Side-chain replacements in a nanobody against an acyl carrier protein

The target is an acyl carrier protein from Eubacteriales, a small, acidic protein of the kind that carries growing fatty acid chains. The site spans helices and adjoining loops, where hydrophobic side chains lie among acidic ones.

Target sequence: MDERKLLEIIAEFTNYDADQLEPDMHFVDDLGIDSLDLAQIILSAESEFDVELEEEVADGIETVGDAIELLKAKLEEQE

Starting nanobody: QVQLVESGGGLVQPGGSLRLSCAASGSGVRIRFFGWYRQAPGEQRESVASMLSPAYIDYADSVKGRFTISRDNAKNTVALQMNSLKPEDTAVYYCHALTLAGGEIFHYWGQGTQVTVSS

This is the structural model for those sequences.
């Protein structure tokens, strides 16, 4: 899984570069990402990684690390 | 293509309530995100409420505590319960939806429904 690509997608909605994102950063409290931003991140990840994420996927992610682990698990599931 | 149809607008007195509804229809398209925007004459369109999931709901400060967004995924509908309405809430309210189709992200907008708060 190209974790770097996911970080680049997330960074586009923040004031950080992809290199500055840490797994324990919270989307809302640390990165200032609102629900529209997160929706676009999810859709961009679906497009980039050619996956279909669960409708309730957002409920399982609060931090950058959550997003990484969820995407990893999804990609392994499709193999 | 997704089509969004709003309903529930109208004329109401200050302090009153209205419930807006938006139905999404379209072949083979999952709606990831719903939002409500509004635009008063001569103003820019502004976000009112949006919902990605029960854990990710946003409200404009001016409506917080008075408006409640909800969605029914089985019916692909979103609603906006508007309580304690003020003249400042007078606007055309638009339903907004976000989806992925063919690897591209699409924004869809309804035609709008007029809400008028006046005595």
């Amino acid at each position: 899984m190209d974790e770097r690509k996911l970080l680049e997608i997330i960074a586009e909605f923040t004031n950080y570069d992809a290199d500055q994102l840490e797994p324990d950063m919270h989307f809302v409290d640390d990165l200032g990402i609102d629900s529209l931003d997160l929706a676009q991140i999810i859709l961009s990840a679906e497009s980039e990684f050619d996956v279909e994420l669960e409708e309730e996927v957002a409920d399982g992610i609060e931090t950058v690390g959550d997003a990484i682990e969820l995407l990893k698990a999804k990609l392994e599931e499709q193999e | 293509q997704v089509q969004l149809v709003e309903s529930g607008g109208g004329l109401v007195q200050p302090g009153g309530s209205l419930r807006l509804s938006c139905a999404a229809s379209g072949s083979g398209v999952r709606i990831r995100f719903f939002g409500w925007y509004r635009q008063a004459p001569g103003e820019q369109r502004e976000s009112v409420a949006s919902m990605l999931s029960p854990a990710y709901i946003d409200y404009a400060d001016s409506v917080k505590g008075r408006f409640t967004i909800s969605r029914d995924n089985a019916k692909n509908t979103v609603a906006l319960q508007m309580n304690s309405l003020k003249p400042e809430d007078t606007a055309v309210y638009y339903c907004h939806a976000l989806t992925l189709a063919g690897g591209e992200i699409f924004h869809y907008w309804g035609q709008g429904t007029q809400v008028t708060v006046s005595s």

Residues are numbered sequentially along each chain, without an antibody scheme. All structures and binding outcomes here are computed predictions, and none has been measured. Each variant is made from the best design so far and compared with it.

The first variant, L100V in CDR3, is predicted to bind worse. Leucine lies against target E46 and S47, whereas valine touches only target L43. The shorter side chain probably cannot reach the same patch.

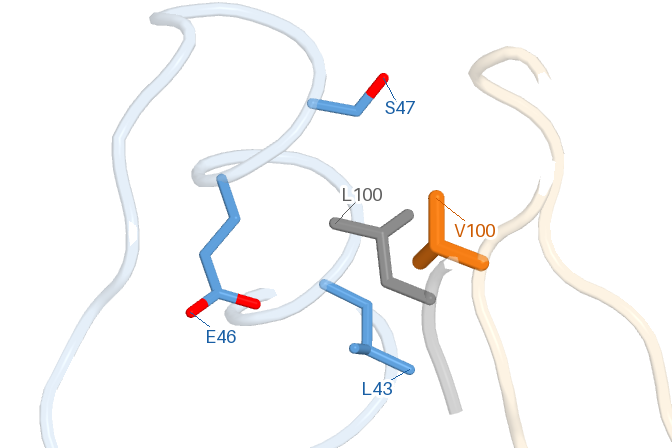
L100V beside target L43, E46 and S47, with the old side chain gray, the new one orange and target residues blue. Here and below, any dashes link polar atoms that lie close in one sampled model; the text goes by what most predictions agree on, which may be fewer bonds.

With R32Y in CDR1, predicted affinity falls. Arginine rests on target I42 and L43, forms a salt bridge with E46, and hydrogen bonds to the backbone of L53 and E54. Tyrosine keeps only the L43 contact. A neutral ring seems a poor substitute for a flexible, charged group that can donate several hydrogen bonds.

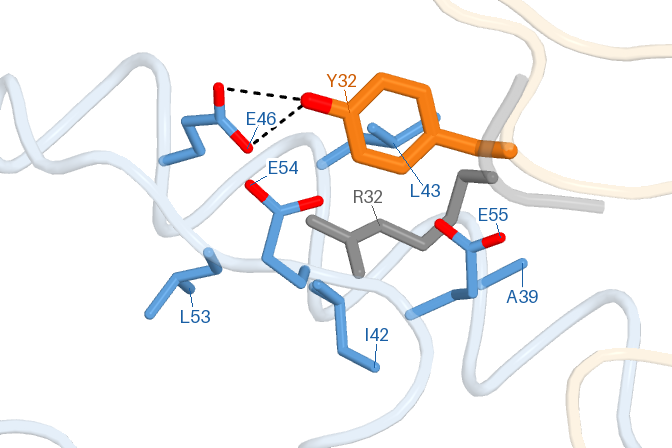
R32Y with target I42, L43, E46, L53 and E54.

L100I ranks lower. Isoleucine touches target L43 and S47 but, like valine, misses E46. Since it matches leucine in size, branching close to the backbone may be the difficulty.

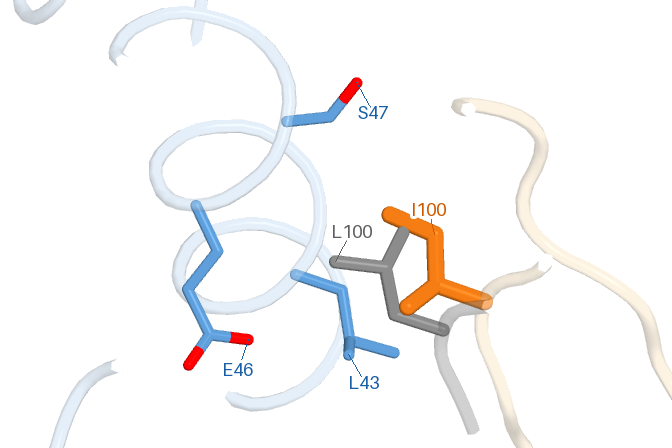
L100I with target L43, E46 and S47.

A55K in CDR2 is computed to be favorable. Alanine merely touches target D59. Lysine keeps that contact, hydrogen bonds to the D59 backbone and reaches target E62. Its length and positive charge plausibly suit this acidic edge, and K55 is carried forward.

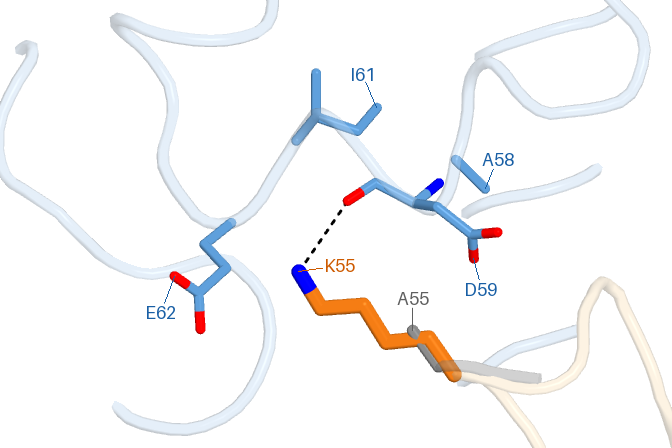
A55K with target D59 and E62.

Predicted binding is reduced by Y56F in CDR2. Tyrosine sits against target V28, L38 and A58 and hydrogen bonds to the I61 backbone. Phenylalanine, lacking the hydroxyl, loses that bond and trades V28 for D34 and S35. The polar group may hold the ring in place.

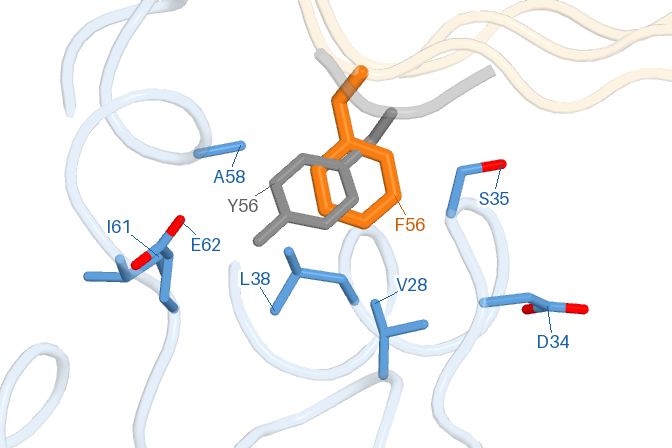
Y56F with target V28, D34, S35, L38, A58 and I61.

R32Y, now in the design containing K55, again ranks lower. This time tyrosine touches target L43, E46 and E55 and hydrogen bonds to E46. That apparently does not repay the loss of arginine's salt bridge and its bonds to the target backbone.

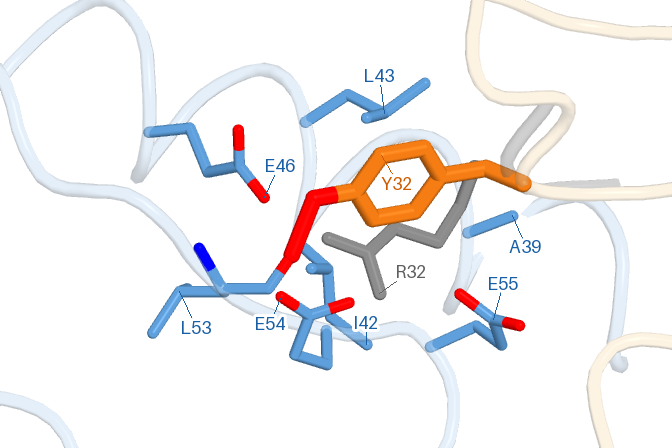
R32Y with target L43, E46, L53, E54 and E55.

Combining S53Q in CDR2 with L98A and G103S in CDR3 is predicted to make binding far worse. Beforehand, S53 hydrogen bonds to target D59, L98 covers target L36 and L43, and the G103 backbone bonds to target S47. The variant cannot be placed reliably on the target, so its contacts are unknown and no single replacement can be blamed.

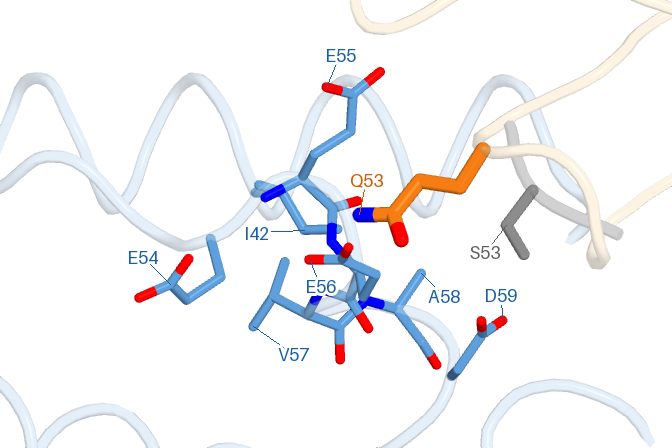
S53Q, laid onto the earlier design's pose, near target V57, A58 and D59.

L100Y is computed to be unfavorable. The ring touches only target S47. All three substitutes for leucine give up target E46, suggesting that leucine's particular shape matters here.

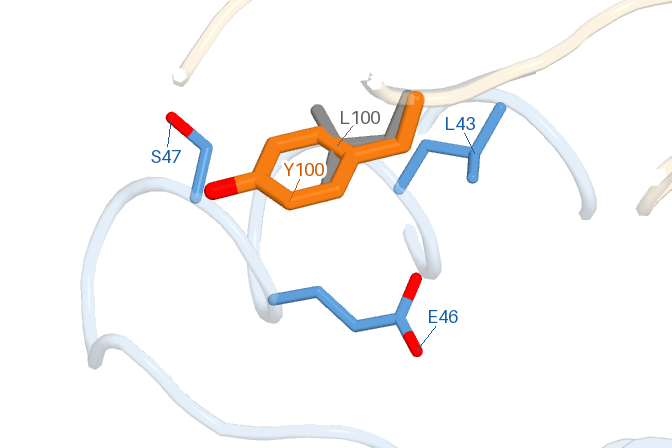
L100Y with target L43, E46 and S47.

With R30Y in CDR1, Y56M in CDR2 and T99L in CDR3, predicted affinity falls sharply. Y30 exchanges salt bridges to target E46 and E52 for a hydrogen bond to E54. M56 touches target L38, V57, G60 and I61 but lacks the hydrogen bond to I61, while position 99 only grazes target L43 either way. The binder's R32 also loses its bonds to the target backbone. These polar losses are a likely cause, though the replacements cannot be separated.

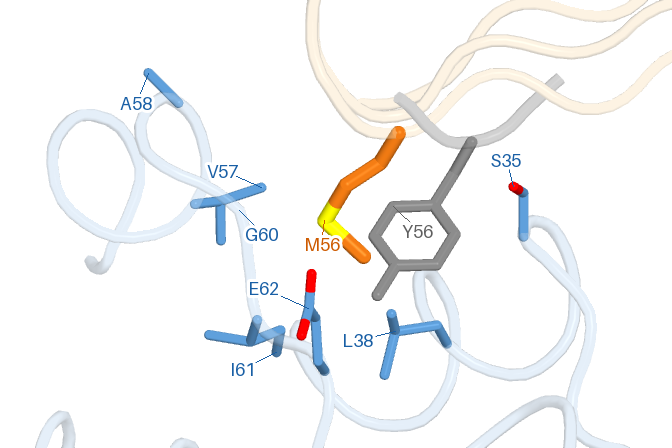
Y56M with target L38, V57, G60 and I61.

The L52P variant, changed in CDR2, is predicted to bind worse. Proline retains target L38 and A39 but touches S35 instead of A58, and binder R30 and R32 both lose hydrogen bonds to the target L53 backbone. The short, rigid ring may alter how the nanobody sits.

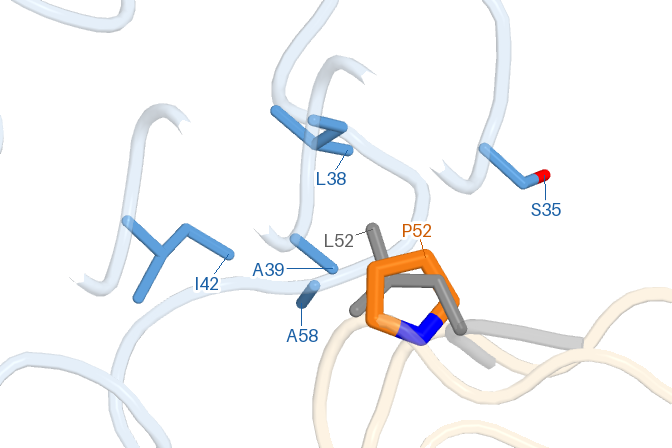
L52P with target S35, L38, A39 and A58.

P54K in CDR2 ranks higher. Both side chains only brush target D59, so direct contacts do not explain the result. Nearby, the backbones of binder K55 and Y56 gain hydrogen bonds to target D59 and S35 respectively, while binder S50 loses its bond to S35. A freer loop or extra positive charge may help, and K54 is kept.

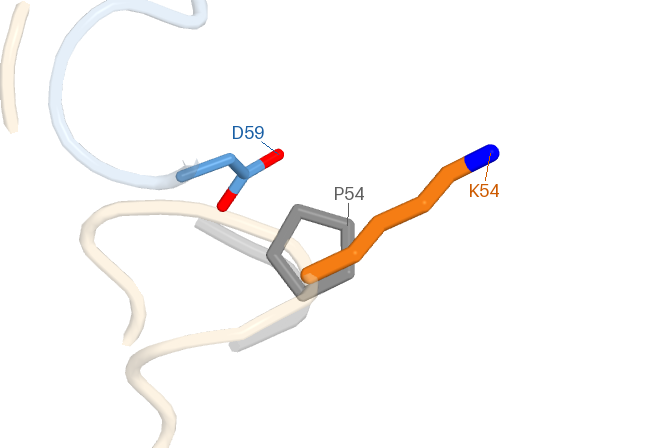
P54K beside target D59.

Predicted binding is improved by Y56W in CDR2 together with L98V and G103M in CDR3. Tryptophan spreads across target V28, D34, S35, L38 and A58 and hydrogen bonds to the backbone of both A58 and I61. V98 largely withdraws from target L36, Q40 and L43, while binder H96 gains contact with L36 and binder H107 bonds to Q40. M103 keeps the backbone bond to target S47 and also leans against it. The larger ring, still able to donate a hydrogen bond, is a plausible contributor, but its effect is not isolated. All three are carried forward.

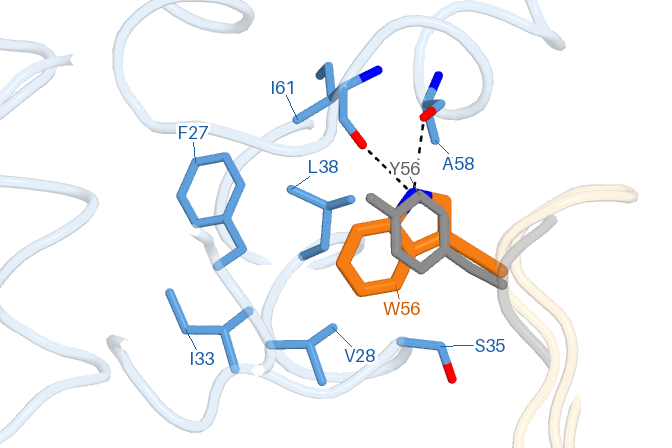
Y56W with target V28, S35, L38, A58 and I61.

The variant with R32L, K54H and V98W ranks far lower. L32 touches target A39, L43 and E55 but makes none of arginine's polar bonds. H54 gains a backbone hydrogen bond to target D59, and W98 covers target L36, Q40 and L43. Added contact is thus no guarantee of a better prediction. Losing R32 probably contributes, given the R32Y results, although the other replacements may too.

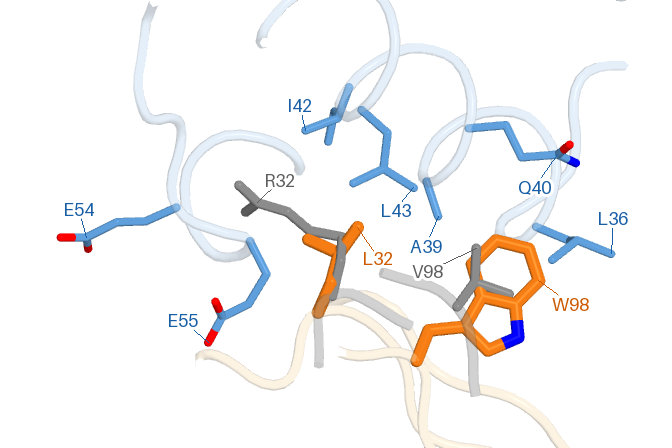
R32L and V98W with target L36, A39, Q40, L43 and E55.

G28T in CDR1, with A101Y and M103G in CDR3, leaves predicted binding essentially unchanged. Positions 28 and 101 make no lasting contact with the target before or after, and G103 preserves the backbone bond to target S47. The set is not kept.

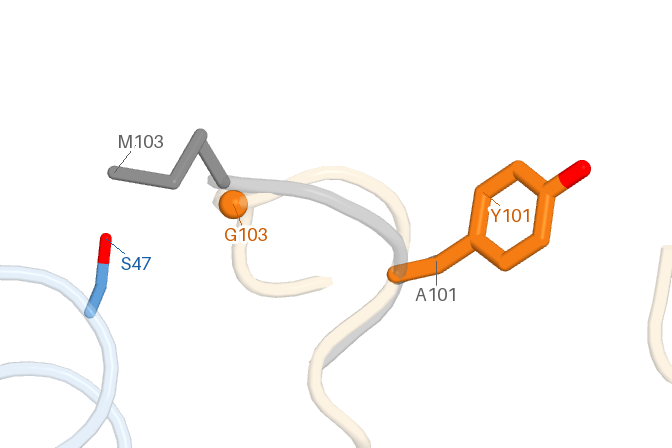
M103G and A101Y, with target S47.

I31V in CDR1 ranks about the same, and I31 stays. Neither side chain engages the target consistently, which probably explains why removing a methyl group matters so little.

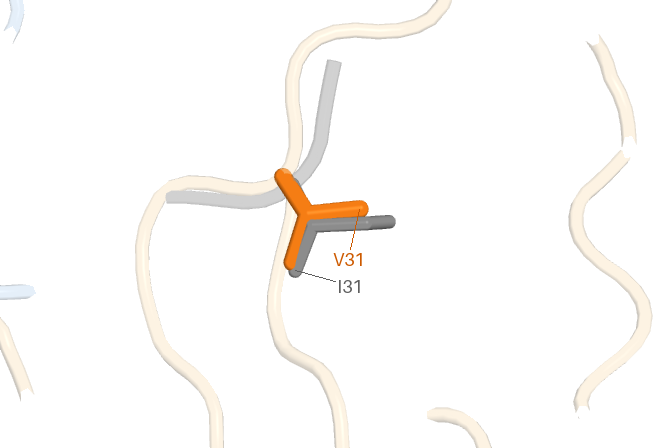
I31V, with no target residue close enough to be drawn.

M103G alone also has little effect on predicted affinity. Methionine's side-chain contact with target S47 disappears, but the backbone bond remains. M103 stays, although the earlier gain from three replacements now seems to come from W56, V98 or both.

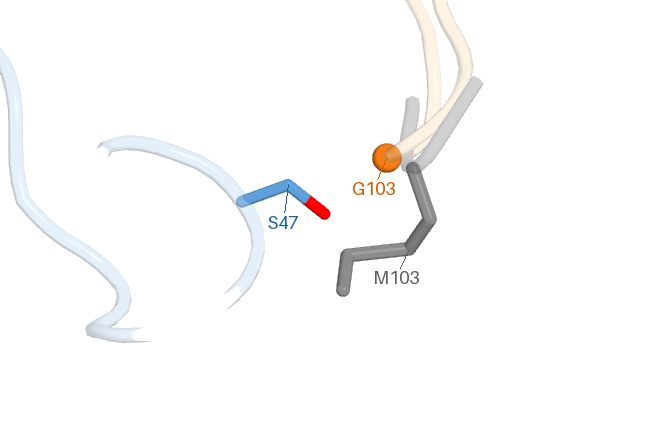
M103G beside target S47.

Restoring starting residues with K55A, W56Y and V98L is computed to be strongly unfavorable. A55 retains the contacts with target D59 but has no charge. Y56 keeps the bond to the target I61 backbone and loses the one to A58. L98 again covers target L36, Q40 and L43, while binder H96 and H107 lose their contacts. The result supports K55, W56 and V98 as a group without dividing the credit.

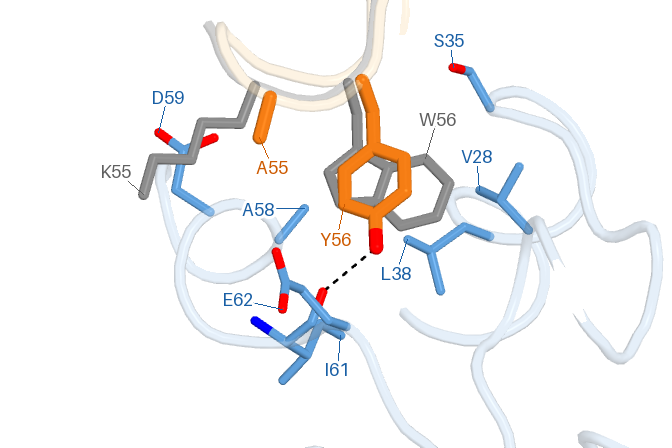
W56Y and K55A with target V28, L38, A58, D59, I61 and E62.

The best design overall carries P54K, A55K, Y56W, L98V and G103M. It is predicted to bind far better than the starting nanobody, and its interface is modelled with confidence.

Final sequence: QVQLVESGGGLVQPGGSLRLSCAASGSGVRIRFFGWYRQAPGEQRESVASMLSKKWIDYADSVKGRFTISRDNAKNTVALQMNSLKPEDTAVYYCHAVTLAGMEIFHYWGQGTQVTVSS

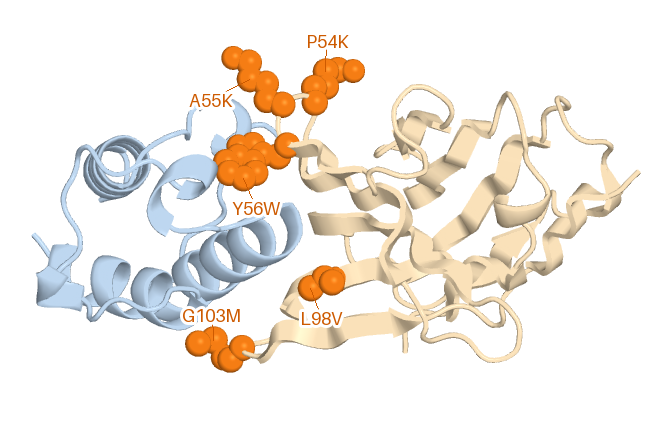
The final complex, with the target pale blue, the binder pale orange and side chains that differ from the start as orange spheres.

Against this target, the predictions favor positive charge around well-fitted hydrophobic contacts. The clearest preference is for arginine at binder position 32, pairing with target E46 and bonding to the L53 and E54 backbone. Binder R30 adds salt bridges to target E52 and E55, and lysines are favored at binder positions 54 and 55, near target D59. Position 56 appears to want an aromatic hydrogen-bond donor that covers target L38 and A58 and reaches the I61 backbone. Leucine is preferred at 52, against target L38 and A39, and at 100, against target E46 and S47. Valine at 98 is supported only in combination with other replacements, while positions 28, 31, 101 and 103 tolerate the changes tried.

The predictions disfavor neutral replacements for R32, a side chain without a donor at 56, proline at 52, and valine, isoleucine or tyrosine at 100.